# Binder substitutions along an exposed strand of a tunicate CLIC protein

The binder covers an exposed strand of its target, a CLIC N-terminal domain-containing protein from Tunicata, along with neighboring loops and helices. This surface offers backbone for hydrogen bonding, aromatic side chains and several acidic groups.

Target sequence: MAESVVQGVSEMKLTDDVNEIHTVNENGETTEHFISLMIKAGSDRECVGCCPFSQRLFMILWLKGVVFQVTTVDKATVPKNISDISPGCNPPFLIFNGEVLNDIQKCEDFIEAELYPPRYPKLSCKHPNSNNIGSDIFAKFSALAKFKGNPNDPKRQGMVNKLNNELSKLNNYLNEPLDDEIDEGSDESEPQKSTRKFVDGNTMTMADCNLMPKLNMIRVAGREMLNYEIPCKFDGIHRYLNTADATDEFTQTCPDDGEIVWTYGGRKPRPKLVKH

Starting minibinder, 70 residues: DEEKEKYIEEQTQVLLRQAKRKGIEGVTEEQARKVVEAYVDRNWDEVKKYMKELGLVPSYPIFLPPWKKQ

Backbone model:
Amino acid sequence: MAESVVQGVSEMKLTDDVNEIHTVNENGETTEHFISLMIKAGSDRECVGCCPFSQRLFMILWLKGVVFQVTTVDKATVPKNISDISPGCNPPFLIFNGEVLNDIQKCEDFIEAELYPPRYPKLSCKHPNSNNIGSDIFAKFSALAKFKGNPNDPKRQGMVNKLNNELSKLNNYLNEPLDDEIDEGSDESEPQKSTRKFVDGNTMTMADCNLMPKLNMIRVAGREMLNYEIPCKFDGIHRYLNTADATDEFTQTCPDDGEIVWTYGGRKPRPKLVKH
Amino acid sequence: DEEKEKYIEEQTQVLLRQAKRKGIEGVTEEQARKVVEAYVDRNWDEVKKYMKELGLVPSYPIFLPPWKKQ
Repeated sequence: MAESVVQGVSEMKLTDDVNEIHTVNENGETTEHFISLMIKAGSDRECVGCCPFSQRLFMILWLKGVVFQVTTVDKATVPKNISDISPGCNPPFLIFNGEVLNDIQKCEDFIEAELYPPRYPKLSCKHPNSNNIGSDIFAKFSALAKFKGNPNDPKRQGMVNKLNNELSKLNNYLNEPLDDEIDEGSDESEPQKSTRKFVDGNTMTMADCNLMPKLNMIRVAGREMLNYEIPCKFDGIHRYLNTADATDEFTQTCPDDGEIVWTYGGRKPRPKLVKH
Repeated sequence: DEEKEKYIEEQTQVLLRQAKRKGIEGVTEEQARKVVEAYVDRNWDEVKKYMKELGLVPSYPIFLPPWKKQ
């Protein structure tokens, strides 16, 4: 009796996220949103798990400055009414004013359409090339991570070369000034390195929410599990990651390094102890 | 100053309302204010700790709009 009441409350709580009602004023602006993000759980079924798509949406909502809630889930703990709408799908799940979304691009489009200036910042890129830069990086890393052969196998070096080629494109983009950076200082006699903090400028966009989680997974899992390091000659990428490490939006949404290592076949993280 | 205090009061009420919607009882205005004050100071470890103590975080805190970020 008490156990079934507790379970009923727990399921109703998550199910009620879908049924929450928001209000819209005459200008189409919501006076009170209801936004819930279900993200991949870590090894203890509570902490942030290693999922770059979960972190991508988490960062976007953080940057929007909207009230939202986050619940860590795995396939066993996804509420039935959510799994019925998105059968066989993995987190993240976005519940936004009664809409349940699982497709990342649809989530981003929906968030940008519903949360717009002046109340909420625009997060889409100003420069079209920022939208797709680095789009193949994670696929090349995943191919390297799946390689099971000898470390000296020429096939592995080929995978490393393909990854480095994609990273080189991002590195060059990060170092080359964007057209709105070329101002009074555009002296053709001296090549100018970009001074911008992020992919599309000095404020974060959806491009950073896409790339930062993936680059961090490469940095951590590459080093710890794959005998791979991002080449030090890619100074733009290393600068970018240092900048990311100084932001709340990336660092507070990031899985612990141990969760990343575990996801790539390493040691399972120890249960967290109280630390002072 | 007055703008900071207004933000803290408003977000304290938002947090209390969120706790009530989730059926979490016994959250006082003082406890909720303590969370919002930690949020204003960007003391994220304290935010997570206090949210967990209040039962507001089965996994993560309820996120409030950032103070003066936007």

All structures and outcomes here come from computational models of the complex, and none is measured. Each mutant is built on the current lead and compared with it. Substitutions always refer to the binder.

## 1. Y60->P

Y60, in the binder's strand, packs against target V48, F58 and V70. The mutant scores below the starting design, which remains the current lead. No reliable binding pose emerges. Proline removes the aromatic ring and restricts the backbone, and either could unsettle the strand.

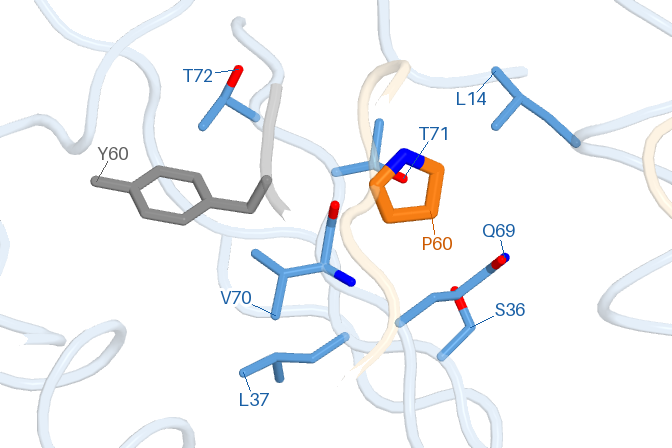
Y60->P laid onto the earlier pose near target Q69, V70, T71 and T72, with the old side chain gray, the new one orange and target residues blue. Throughout, dashed lines are the polar contacts of just the one model drawn; the text follows the consensus of the predictions, so the two can differ.

## 2. P61->M

The next strand residue, P61, has no consistent target contact. The calculation strongly favors the substitution, and it is carried forward.

M61 forms a backbone hydrogen bond with target V70 as the pose shifts. Binder Q18 gains a hydrogen bond to target Q69 and K22 a salt bridge to target D17, while binder K52 loses its salt bridge to target E46. Methionine probably lets the strand adopt a better pairing geometry than proline allows.

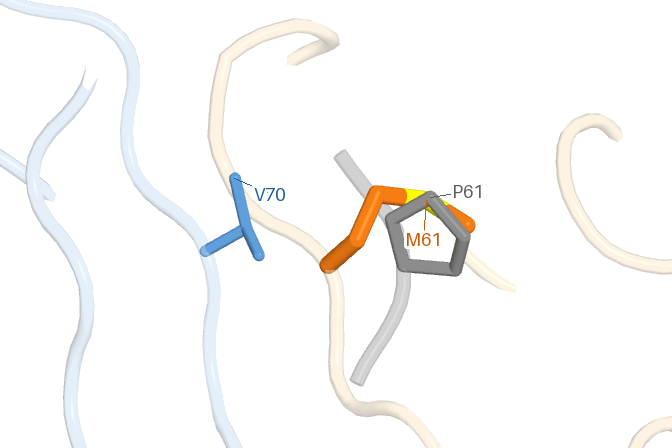
P61->M beside target V70.

## 3. Q11->S/K48->V

Binder Q11 and K48, both helical, only graze target V67 and Q252, respectively. The mutant scores below the current lead. Neither shorter side chain keeps a regular contact, and the shifted pose separates binder P65 from target G65. Serine and valine also suit helices less well, which may contribute, though their effects cannot be separated.

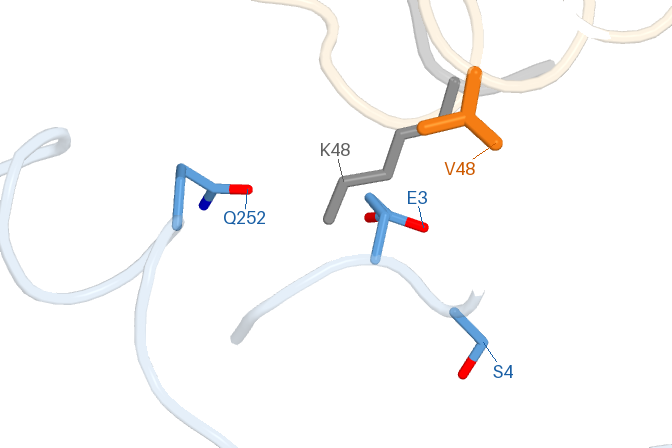
K48->V with target E3, S4 and Q252.

## 4. K22->H

K22, in the binder's first helix, hydrogen-bonds to the backbone of target K13, forms a salt bridge with D17 and rests against Q69. This mutant is heavily disfavored. H22 packs on target F34 and Q69 and hydrogen-bonds to the latter, but the pose moves and binder Q18 and Y60 lose their bonds to Q69. Shorter and mostly neutral, histidine probably cannot reproduce lysine's reach and charge.

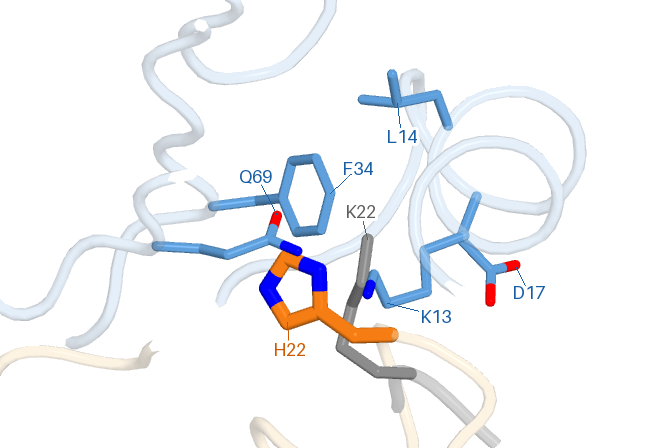
K22->H among target K13, D17, F34 and Q69.

## 5. L54->I

L54 lies in the binder's third helix and makes no lasting target contact. The mutant scores far above the current lead and replaces it. I54 also stays clear of the target, so contacts do not explain the gain. Altered packing within the binder is one possibility.

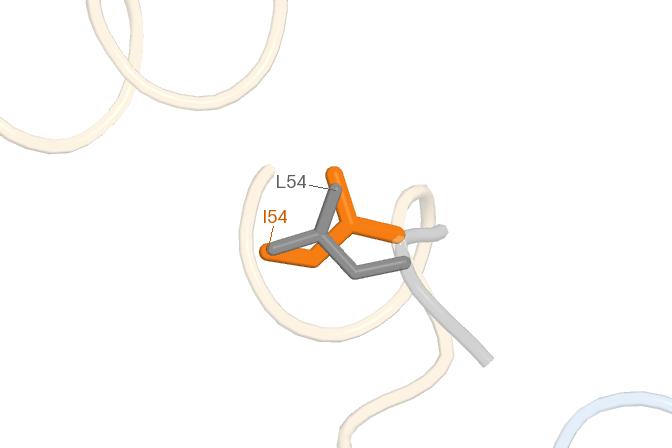
L54->I, with no target residue close enough to draw.

## 6. S59->A/I62->L

Binder loop residue S59 packs on target E46 and pairs its backbone with T72, while strand residue I62 brushes target F68 and Q69. The calculation strongly disfavors the pair. In the shifted pose, A59 packs on target T71, L62 on Q69, and binder Y60 regains its original hydrophobic partners. The backbone bond to target T72 is gone, however, suggesting that extra packing does not make up for poorer strand pairing.

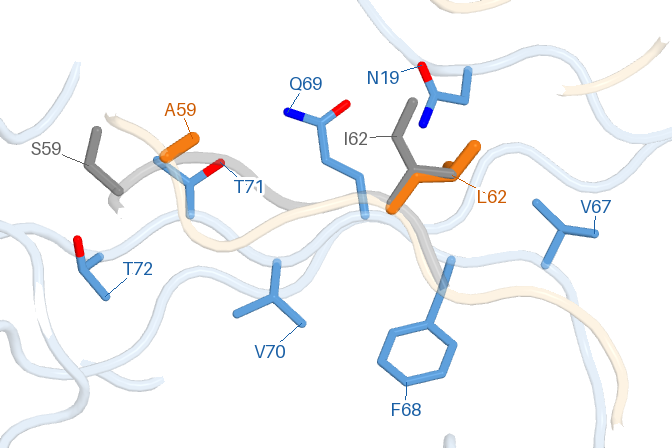
S59->A/I62->L along target V67 through T72.

## 7. Q18->N

Q18, in the binder's first helix, packs on target V67 and hydrogen-bonds to Q69. The mutant scores about level with the current lead and is not kept. The shorter amide bonds to target E32 instead, and binder M61 gains packing on target V70. These contacts may offset those lost.

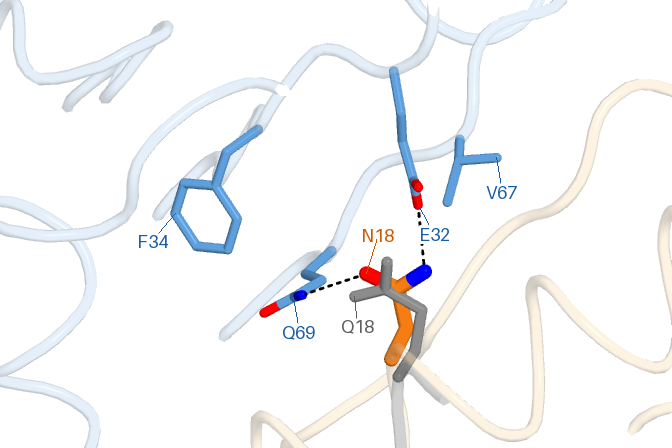
Q18->N near target E32, F34, V67 and Q69.

## 8. Y60->M/F63->Y

Binder Y60 now packs on target V9 and Q69 and hydrogen-bonds to Q69. Binder F63 sits against target F58, W62, F68 and V70, with a backbone bond to F68. The calculation favors this mutant, and both substitutions enter the current lead.

M60 only skims target V70, while Y63 preserves all of phenylalanine's contacts. The contacts do not account for the gain, and neither substitution can be credited alone. Position 60 evidently does not require a ring.

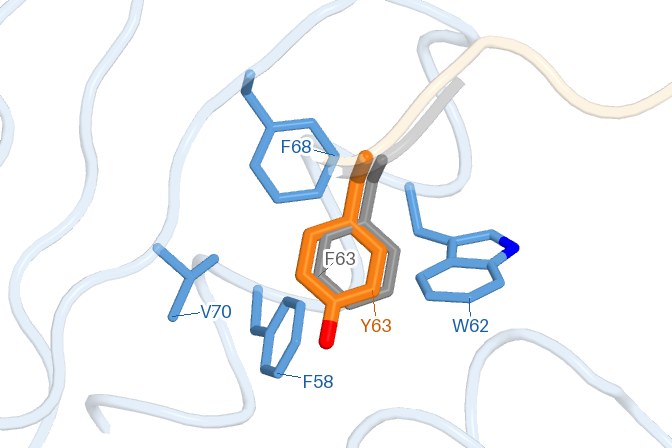
F63->Y against target F58, W62, F68 and V70.

## 9. R17->H/L64->T

Binder R17 forms a salt bridge from the first helix to target E32, and loop residue L64 lightly touches target V66 and V67. The mutant falls far below the current lead and has no dependable pose. Losing the long cation opposite a glutamate is a plausible cause, but the smaller, more polar threonine could also be responsible.

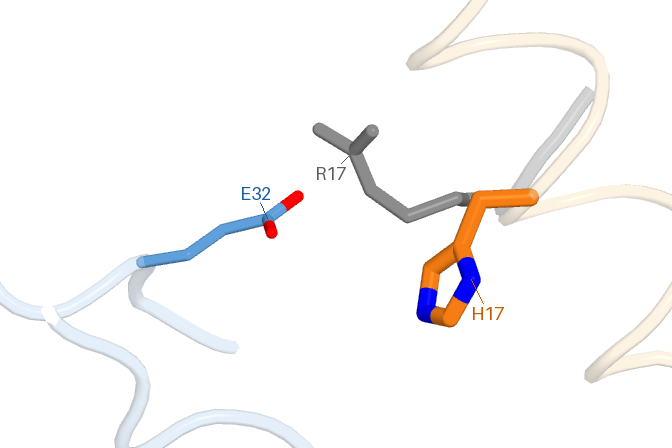
R17->H laid onto the earlier pose beside target E32.

## 10. Q13->E/M61->P

Binder Q13 has no regular target partner, while M61 pairs its backbone with target V70. The combination is strongly disfavored. E13 remains unengaged, and P61 keeps a backbone bond to target V70 and packs on it. However, binder S59 loses its backbone bond to target E46, and Q18 its bond to target Q69. Together with mutant 2, this suggests proline disturbs the surrounding geometry, though the added charge may matter too.

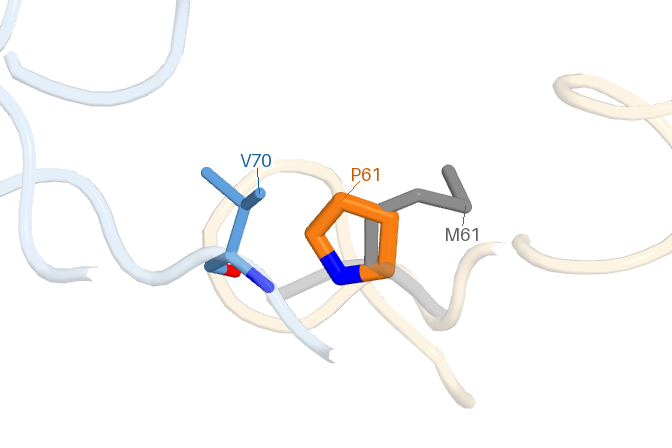
M61->P beside target V70.

## 11. K22->R

In the current lead, binder K22 packs on and hydrogen-bonds to target Q69. Arginine scores far below lysine. The binder takes a different pose, with R22 against target G65 and bonded to its backbone. Positive charge alone is thus insufficient. With histidine also disfavored, lysine's slim, flexible shape seems to matter.

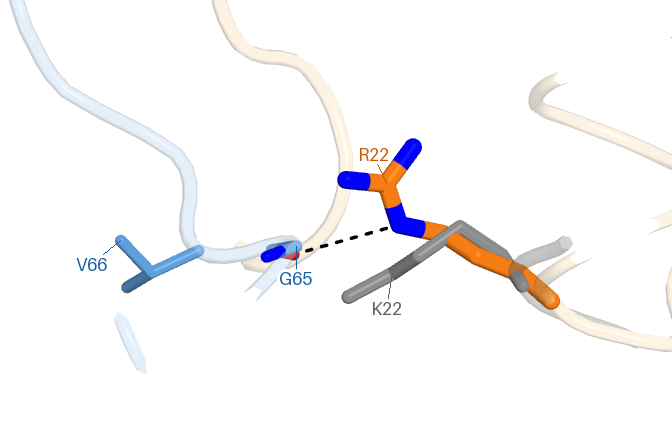
K22->R near target G65 and V66, with the old binder laid onto the new pose.

## 12. M61->G

Binder M61 contacts target V70 through a backbone hydrogen bond. This substitution is disfavored by the calculation. G61 retains that bond, but the one between binder S59 and target E46 disappears. Glycine may leave the strand too flexible, so a side chain can be useful even where the backbone makes the contact.

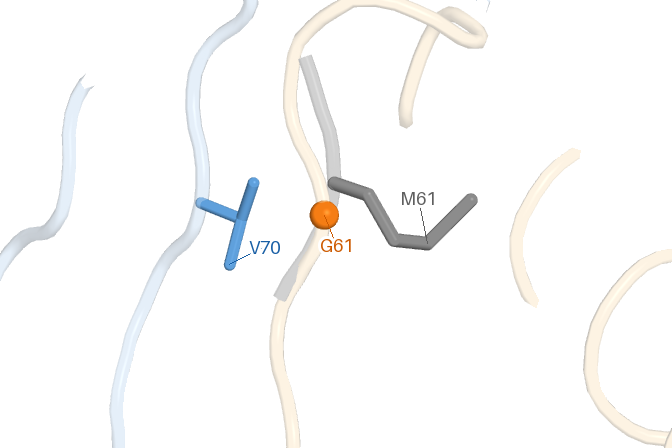
M61->G beside target V70.

## 13. L64->F

Binder L64 sits just past the strand, in slight contact with target V66 and V67. The mutant scores below the current lead. F64 grazes only target V66, while binder Q18 and K22 lose contacts with target Q69 and K48 loses its bond to target Q252. The ring adds no useful packing and may nudge other parts of the binder out of place.

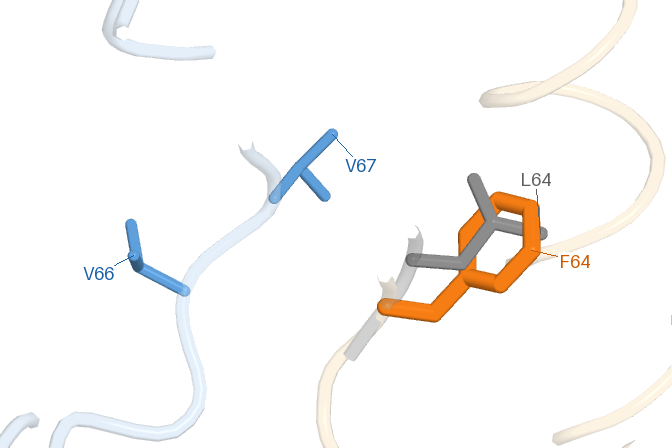
L64->F next to target V66 and V67.

## 14. V57->A/M61->I

Binder loop residue V57 just reaches target E46, and M61 supplies the backbone bond to target V70. The calculation disfavors the pair by a wide margin and finds no convincing pose. Isoleucine normally suits strands, so strand preference does not explain this. Its branching may fit poorly, or alanine may leave the loop undersupported.

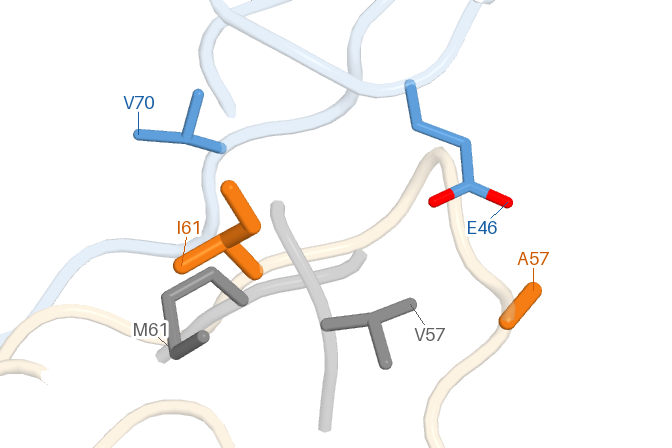
V57->A/M61->I with target E46 and V70.

## 15. Y63->L

Binder Y63 fills the hydrophobic patch of target F58, W62, F68 and V70. Leucine scores far below it. L63 keeps the aromatic neighbors and the backbone bond to target F68 but no longer packs on V70. The contacts of binder S59 with the target E46 backbone and of P65 with target V66 also lapse. A broad, flat ring probably fills this site better than a smaller aliphatic group.

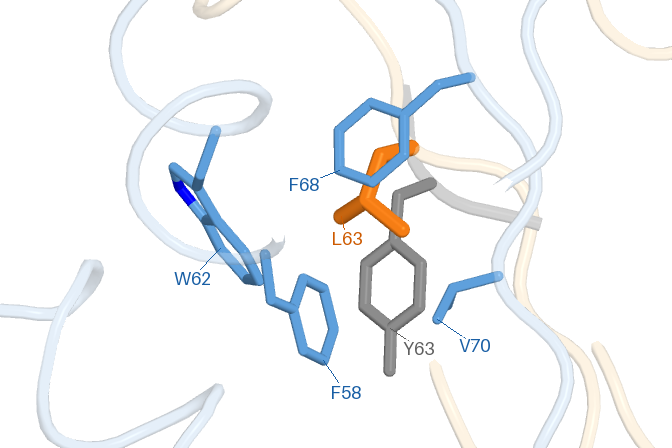
Y63->L against target F58, W62, F68 and V70.

## 16. Q18->R/Y63->H

Binder Q18 touches target V67 and Q69, while Y63 occupies the hydrophobic patch. The mutant is strongly disfavored, and its placement on the target is uncertain. Histidine's smaller, polar ring likely suits the patch poorly, although arginine's bulk and charge at position 18 could share the blame.

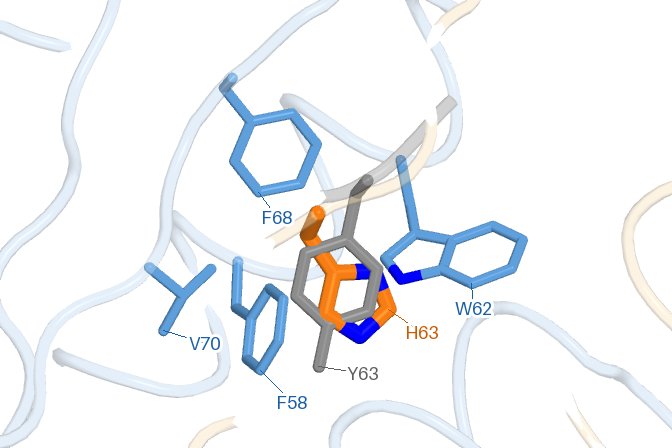
Y63->H with target F58, W62, F68 and V70.

## 17. S59->N/Y63->K

Binder S59 makes backbone bonds to target E46 and T72, and Y63 holds the hydrophobic patch. This pair scores far below the current lead, without a trustworthy pose. Burying lysine's charge among aromatic residues would be costly, and asparagine may disturb the loop. Neither effect is isolated.

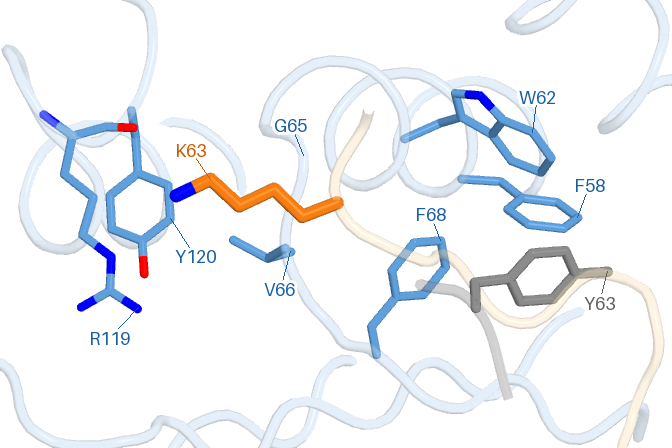
Y63->K laid onto the earlier pose near target F58, W62 and F68.

## The resulting design and what the target wants

The best design is mutant 8, carrying L54->I/Y60->M/P61->M/F63->Y. It scores far above the start, and its interface is predicted with confidence.

Final sequence: DEEKEKYIEEQTQVLLRQAKRKGIEGVTEEQARKVVEAYVDRNWDEVKKYMKEIGLVPSMMIYLPPWKKQ

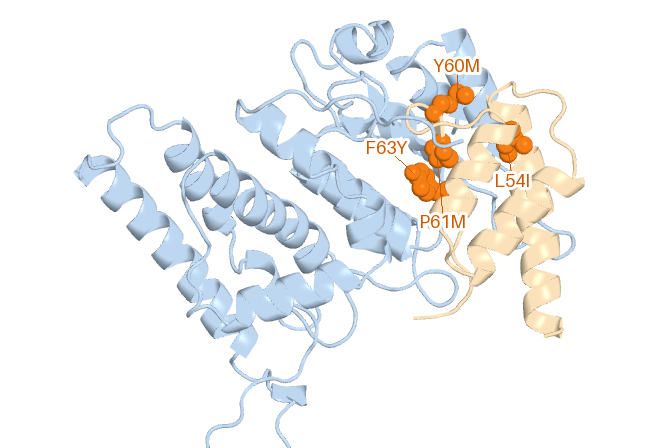
The final complex, with the target pale blue, the binder pale orange and side chains that differ from the start as orange spheres.

The predictions favor a binder strand paired with the target's exposed edge, with backbone bonds from binder S59 to target E46 and T72, M61 to V70, and Y63 to F68. Position 63 wants a large aromatic ring, tyrosine or phenylalanine, against target F58, W62, F68 and V70. Methionine is the preferred residue tested at 61 and is accommodated at 60. Away from the interface, isoleucine is favored over leucine at 54.

The binder's first helix does best with lysine at 22, facing target Q69, and accepts either amide at 18. Its R17 and R21 form salt bridges with target E32 and E20, and V14 packs on target V67. Elsewhere, binder W44 packs on target W62, D248 and Q252, R42 pairs with D248, K48 bonds to Q252, and P65 covers G65 through V67. None of these supporting residues is tested alone, so their importance is inferred mainly from the models.

The calculations argue against proline at 60 or 61, glycine at 61, histidine or arginine at 22, phenylalanine at 64 and leucine at 63. Histidine or lysine at 63 and replacements of S59 also look unpromising, though that evidence comes only from double mutants.